Mutating a helical minibinder against a DUF433 protein

The surface this binder covers is a mostly hydrophobic patch formed by short helices, with an arginine-bearing loop on one side and polar residues around the rim. It belongs to a DUF433 domain-containing protein from Fimbriimonas ginsengisoli, and the 85-residue minibinder lies across it with its first and third helices.

Target sequence: MGGVPCVRATRIPVWLLVSFRRQGLADGELLRAYPQLDASDLLAVWSYYAGHSQQIDSQIEAQAAEDLIG

Starting binder: QEEENEEEDEEFQREMEQEIEAAFKLIKILIRRKKIKNPSKKKRVKKNMKKLRRAYKKVKESGSSEEAYQEFLKRIRKLLKILNN

Structure prediction before any mutation:
Amino acid sequence: MGGVPCVRATRIPVWLLVSFRRQGLADGELLRAYPQLDASDLLAVWSYYAGHSQQIDSQIEAQAAEDLIG
Amino acid sequence: QEEENEEEDEEFQREMEQEIEAAFKLIKILIRRKKIKNPSKKKRVKKNMKKLRRAYKKVKESGSSEEAYQEFLKRIRKLLKILNN
């Protein structure tokens, strides 16, 4: 199952959306790319991140070790 | 019965394809915005974009297998790391 939090009813990882936002993508740009999501879905993602930031940050960082080795 | 399984498999595949297409579009937008001038970094981005395109094709060819999807996400993750610098 991938082992990471995802947007409800999708397989889109929370860490992925947070990463895109950190790169400067606006909510409107995300909603355009993901037509199955609406503004309330993104609000839930940002709220989830605020309460679980250590978990999501570590998921973003975990890729660095595997990427360096592989 | 079997027809139902085929329709569910096709819908699942279509949904995953939509998700990877979205991530693919967004990463291209980010690369364009970064206006990367460093030749070494441009080479890394180009190389990893090739790997991402191959992973995208594997998701479509494998019928949206979880393994292929996770590989696609791995390549997206690598590109985001490169762009973050």

All structures and outcomes here are computed, not measured, so real binding may differ. Each mutant is built on the best design so far, the baseline, and compared with it. Mutated positions always belong to the binder.

The first mutant has F to Q at position 12 and N to A at 84. F12, in helix 1, rests against target R11, while N84 grazes target Q23. Relative to the start, the mutant is predicted to bind better. Q12 only brushes R11 and A84 stays marginal, so the contacts don't explain the gain. Both mutations enter the baseline.

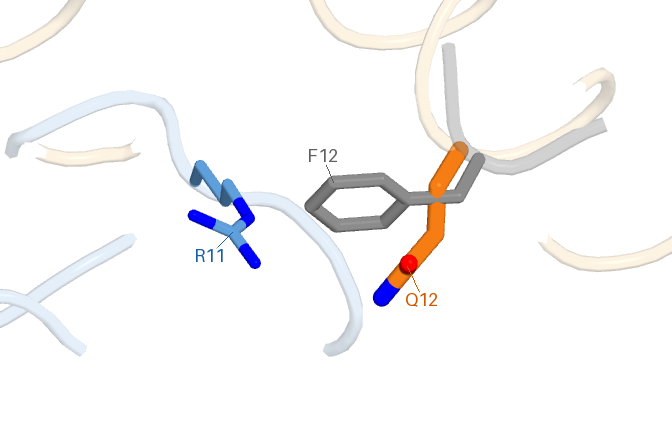
F to Q at position 12 beside target R11, with the old side chain gray, the new one orange and the target blue. Each close-up shows one of several predicted models, with close polar atoms joined by dashes; the text goes by what most predictions agree on, which may be fewer bonds.

Next come R to A at position 33, K to R at 34, E to Q at 66 and I to F at 76. R33 and E66 form salt bridges with target E29 and R11, K34 hydrogen-bonds to target Q23, and I76 grazes target L16. With these applied, binding is expected to weaken sharply. The model cannot place this mutant reliably, perhaps because both salt bridges are removed at once. The baseline stays.

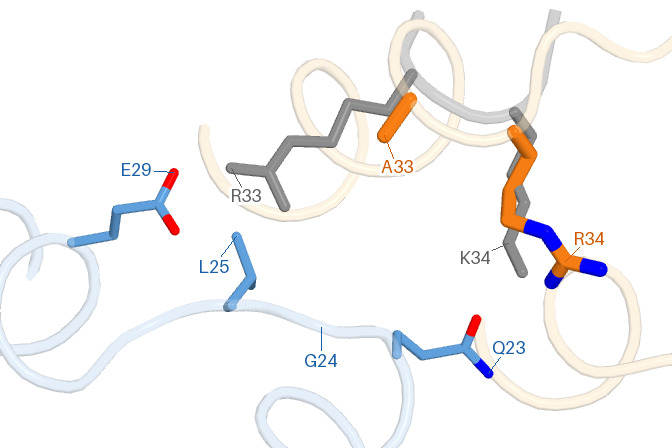
R to A at 33 and K to R at 34, overlaid on the earlier pose, near target Q23 and E29.

Now take E to R at position 19 and Y to F at 69, whose original side chains both hydrogen-bond to the backbone of target R11. Predicted affinity is compromised. R19 reaches the backbone of target T10 but puts a positive charge beside R11, which F69 hardly touches. Repulsion is a plausible cause, and neither mutation is kept.

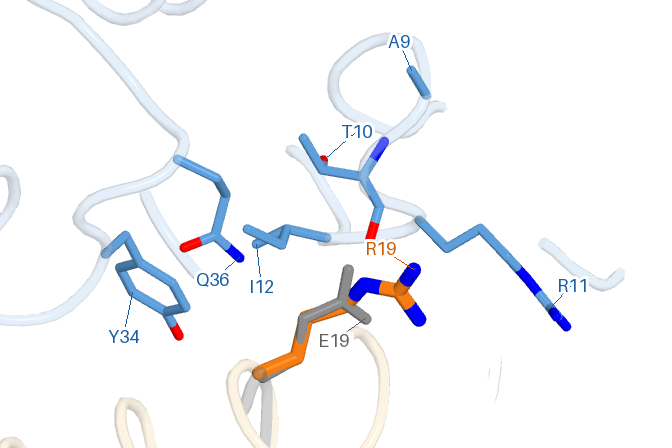
E to R at 19, with target T10, R11 and I12.

K to F at position 34 and Y to L at 69 replace hydrogen-bond partners of target Q23 and R11. Following these mutations, modelled binding is reduced. Both new residues make only glancing contact, and binder L80 loses its backbone hydrogen bond to Q23. A looser hold at both places probably accounts for it, and the pair is dropped.

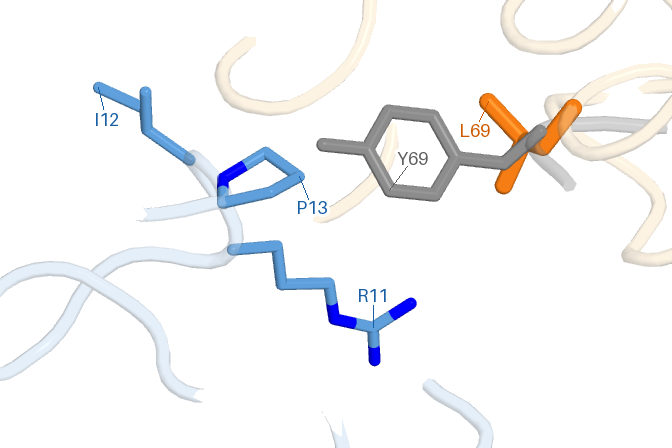
Y to L at 69, with target R11, I12 and P13.

Another mutant pairs L to F at position 26 with E to D at 66. L26 nestles among target F20, L25, A33 and Y34, while E66 pairs with target R11. The mutant is predicted to bind worse than the baseline. F26 trades Y34 for target E29 and L30, and the shorter D66 loses the salt bridge. Either could be responsible, and neither is retained.

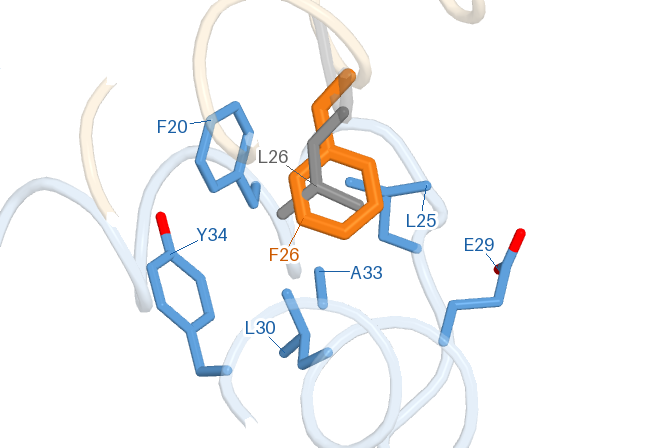
L to F at 26, among target F20, L25, E29, L30, A33 and Y34.

Then come R to Y at position 33 and L to I at 80. R33 engages target E29 and the G24 backbone, and L80, in helix 3, lies against target F20 and Q23. The interaction is expected to weaken. Y33 hydrogen-bonds to E29 without pairing its charge, and I80 still packs but loses the backbone bond to Q23. Those polar losses may be the cost, and the baseline holds.

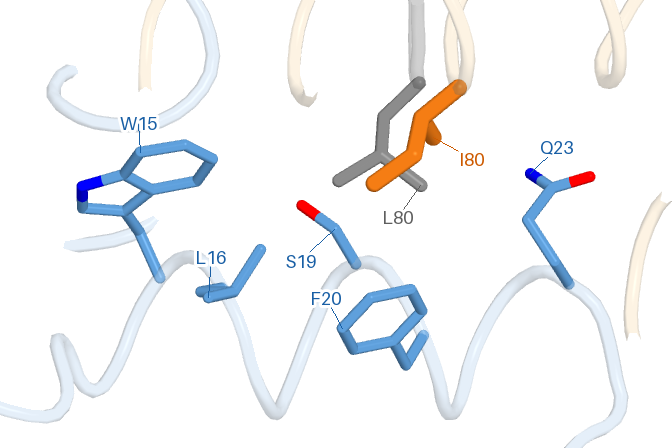
L to I at 80, with target S19, F20 and Q23.

Consider M to Y at position 16, K to I at 34, K to R at 74 and L to V at 83. M16 leans on target R11, K34 bonds to target Q23, and K74 and L83 skim target E66 and Q23. Expected affinity falls, so the set is discarded. Y16 still meets R11, but binder positions 34 and 80 both lose their hydrogen bonds to Q23, which may outweigh new packing elsewhere.

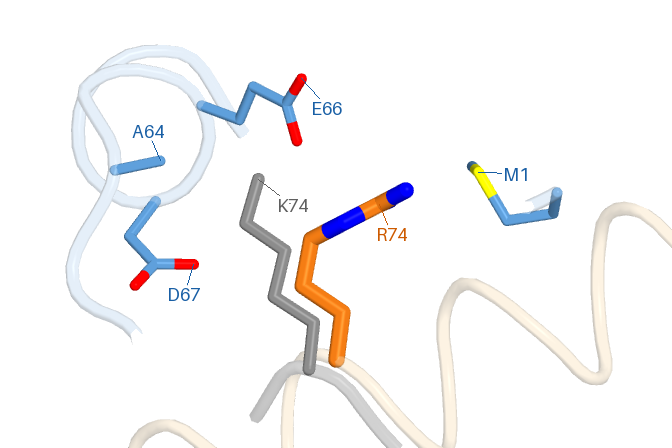
K to R at 74, near target A64, E66 and D67.

The next mutant carries L to V at position 30, L to M at 73, R to Y at 77 and A to Y at 84. Binder L30 covers target F20, Q23 and L25, while R77 lies against target W15 and bonds to the Q59 backbone. The other two touch lightly. Computed binding is reduced, and nothing carries forward. V30 no longer reaches F20 and Y77 loses the backbone bond, both plausible costs.

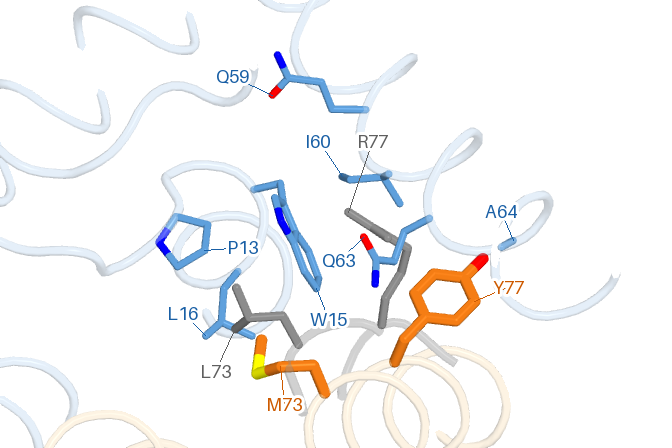
R to Y at 77 and L to M at 73, with target W15, L16, Q59 and Q63.

Now combine L to I at position 26, I to M at 27, L to M at 30 and R to I at 77. The first three sit around target F20, I27 only loosely, and R77 contacts target W15, Q59 and A62. Against the baseline, this mutant is predicted to bind far worse and is set aside. I26 keeps its partners, but M30 loses F20 and I77 cannot bond to Q59. That echoes the previous mutant without explaining the larger drop.

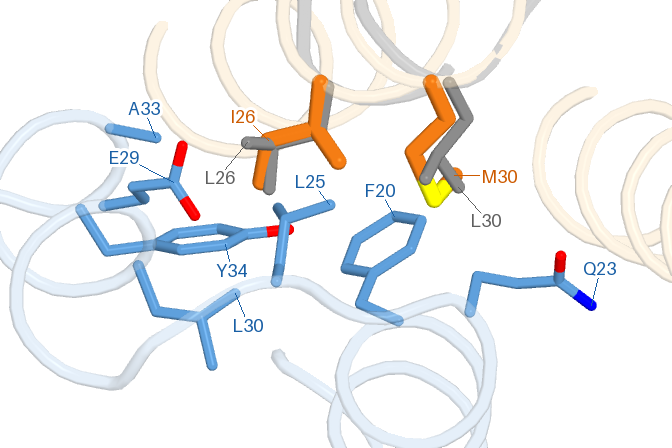
L to I at 26 and L to M at 30, with target F20, Q23, L25 and Y34.

A to G at position 23 comes with L to R at 80. A23 lightly touches target L16, F20 and Y34, and L80 covers target F20 and Q23. Binding is expected to weaken greatly, leaving the baseline in place. R80 keeps Q23 but leaves F20, and binder Y69 loses its bond to target R11. Glycine may destabilize helix 1, and arginine probably suits this hydrophobic spot poorly.

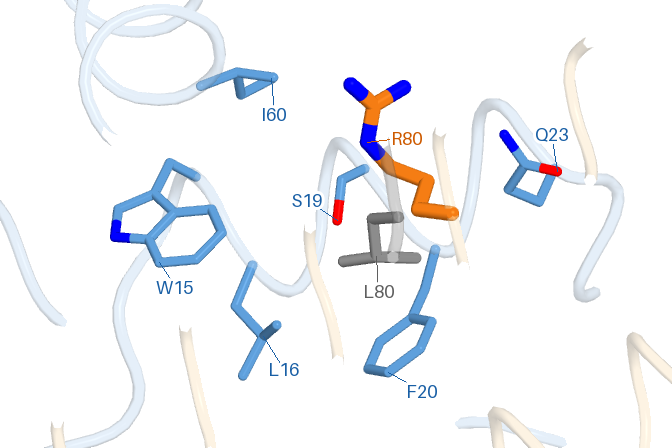
L to R at 80, with target S19, F20 and Q23.

R to I at position 33 and L to K at 83 alter the partner of target E29 and G24 and a residue grazing target Q23. Predicted affinity is lower, so both are dropped. Neither new side chain keeps a steady contact. Since L83 touches so little, the lost salt bridge is the likelier cause.

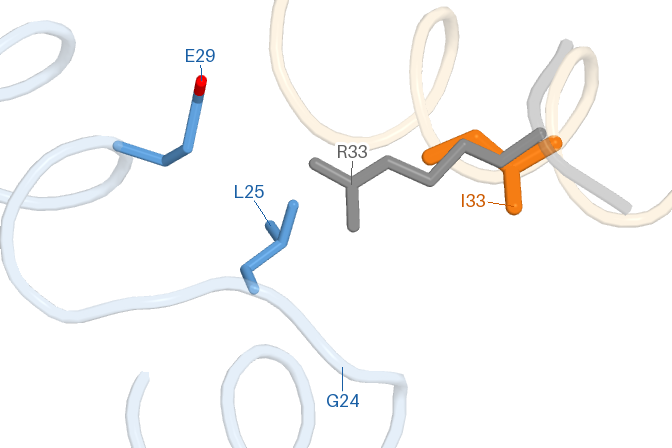
R to I at 33, with target G24, L25 and E29.

Next are A to V at position 23, L to Y at 30, R to K at 33 and L to I at 83. Binder L30 sits on target F20, Q23 and L25, R33 pairs with target E29, and the others make faint contact. Following these mutations, modelled binding is greatly reduced, and the mutant is rejected. No dependable pose emerges, so crowding by the tyrosine is only a guess.

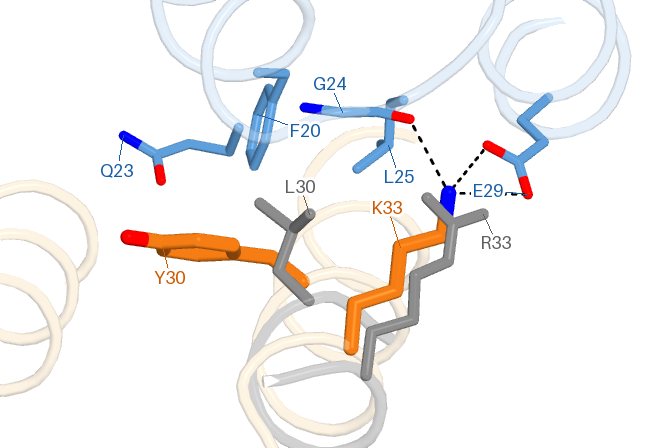
L to Y at 30 and R to K at 33, with target F20, Q23, L25 and E29.

Take E to F at position 19, A to H at 23, Y to E at 69 and R to S at 77. E19 and Y69 bond to the backbone of target R11, R77 bonds to that of Q59, and A23 skims the hydrophobic patch. This mutant is predicted to bind far worse than the baseline, which stands. H23 bonds to target Y34 and E69 pairs with R11, but binder E66 loses its salt bridge, F19 leaves R11 and S77 leaves Q59. The gains apparently cannot cover the losses.

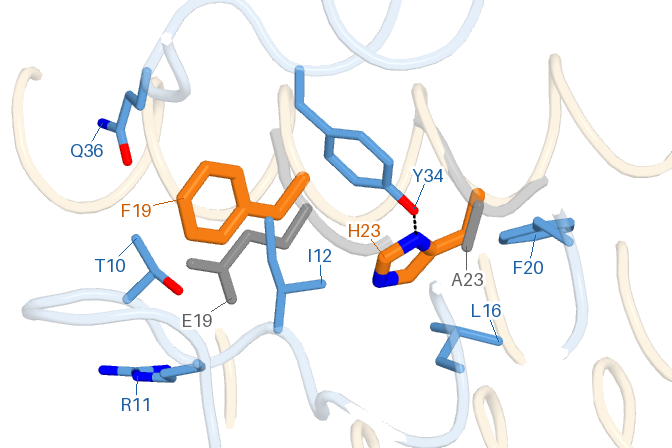
E to F at 19 and A to H at 23, with target T10, I12, L16, Y34 and Q36.

K to H at position 51 changes a helix 2 residue with no steady target contact, and L to S at 73 changes one brushing target P13, W15 and L16. Binding is expected to weaken, so neither stays. S73 loses touch with the target, binder E19 leaves target I12, and binder R77 loses its bond to target Q59. The leucine may help position its neighbors.

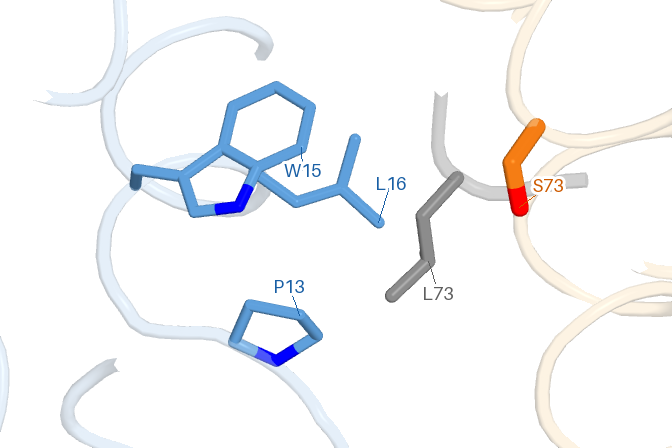
L to S at 73, with target P13, W15 and L16.

K to H at position 51 returns with A to W at 23, where alanine just reaches target L16, F20 and Y34. Expected affinity is severely compromised, and the pair is discarded. W23 lies against target I12, P13 and L16, while binder L26 loses target Y34 and binder R77 loses its bond to target Q59. The large ring probably shifts how the binder sits.

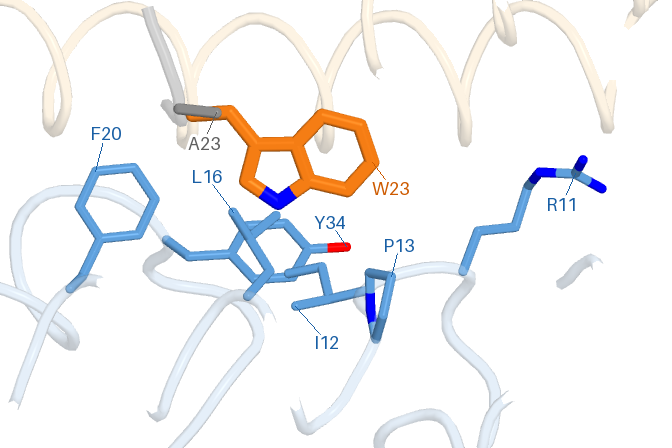
A to W at 23, with target I12, P13, L16, F20 and Y34.

Another mutant has E to V at position 19, A to T at 23, K to R at 50 and Y to F at 69. E19 and Y69 bond to the backbone of target R11, A23 skims the patch, and K50 has no steady contact. Following these mutations, computed binding is enhanced, and all four join the baseline. T23 packs against target L16 and F20 and hydrogen-bonds to Y34, as a small side chain with both a methyl and a hydroxyl can. V19 and F69 rest on R11, while binder E15 takes up a bond to its backbone. R50 stays out of contact. Snugger packing with the loop still held is a plausible explanation, though no mutation is isolated.

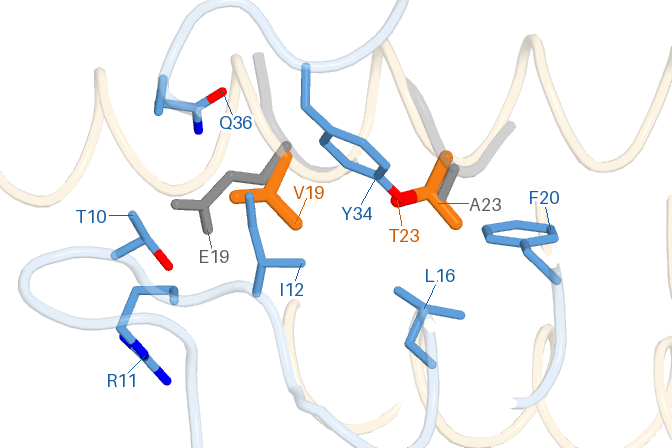
E to V at 19 and A to T at 23, with target R11, I12, L16, F20 and Y34.

On that baseline come E to A at position 15, A to L at 22, E to S at 66 and L to F at 80. E15 and E66 hold target R11, A22 meets target A33 and Y34, and L80 covers target F20 and Q23. This mutant is predicted to bind worse and is not kept. F80 spreads onto target W15, L16 and S19, but R11 loses both glutamates and its packing with binder F69, which likely matters more.

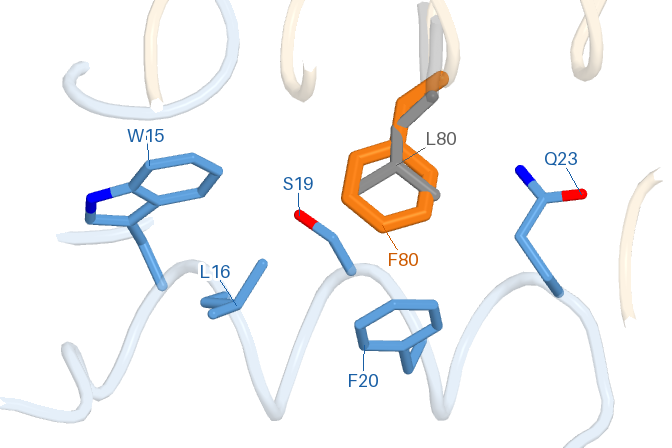
L to F at 80, with target W15, L16, S19, F20 and Q23.

Now consider L to F at position 26, F to M at 69, R to S at 77 and K to R at 81. L26 sits in the hydrophobic patch, F69 rests on target R11, and R77 and K81 bond to the backbones of target Q59 and E61. Binding is expected to weaken sharply, so these are dropped. F26 touches more residues and R81 forms a salt bridge with E61, but M69 and binder E15 let go of R11, and both bonds to the Q59 and E61 backbones vanish. Loosening both regions may explain the fall.

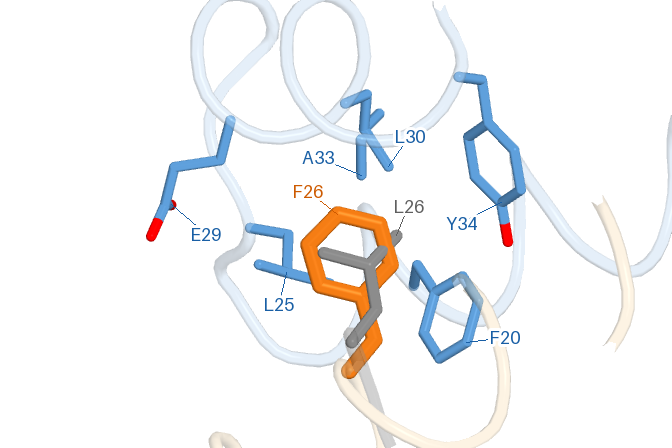
L to F at 26, with target F20, L25, E29, L30, A33 and Y34.

The best design overall carries F to Q at position 12, E to V at 19, A to T at 23, K to R at 50, Y to F at 69 and N to A at 84. It is predicted to bind far better than the start, with a confidently modelled interface.

Final binder: QEEENEEEDEEQQREMEQVIEATFKLIKILIRRKKIKNPSKKKRVKKNMRKLRRAYKKVKESGSSEEAFQEFLKRIRKLLKILAN

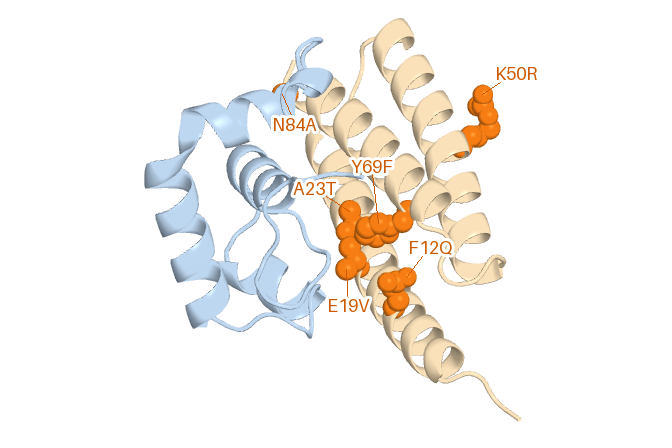
The final complex, with the target pale blue, the binder pale orange and side chains that differ from the start as orange spheres.

For this target, the predictions favor modestly sized side chains over the patch around its F20 and Y34: alanine at binder position 22, threonine at 23, and leucines at 26, 30 and 80, with L73 nearby. Around target R11, they favor glutamates at binder positions 15 and 66, valine at 19 and an aromatic ring at 69. At the rim, they favor long basic side chains, with binder R33 facing target E29, K34 facing target Q23, R77 facing target W15 and Q59, and K81 facing target E61.

They disfavor bulky rings at binder positions 23, 26 and 30, positive charge at 19 or 80, and giving up the rim's salt bridges and hydrogen bonds for extra packing. Because every mutant changes several residues, these preferences are inferred from combinations.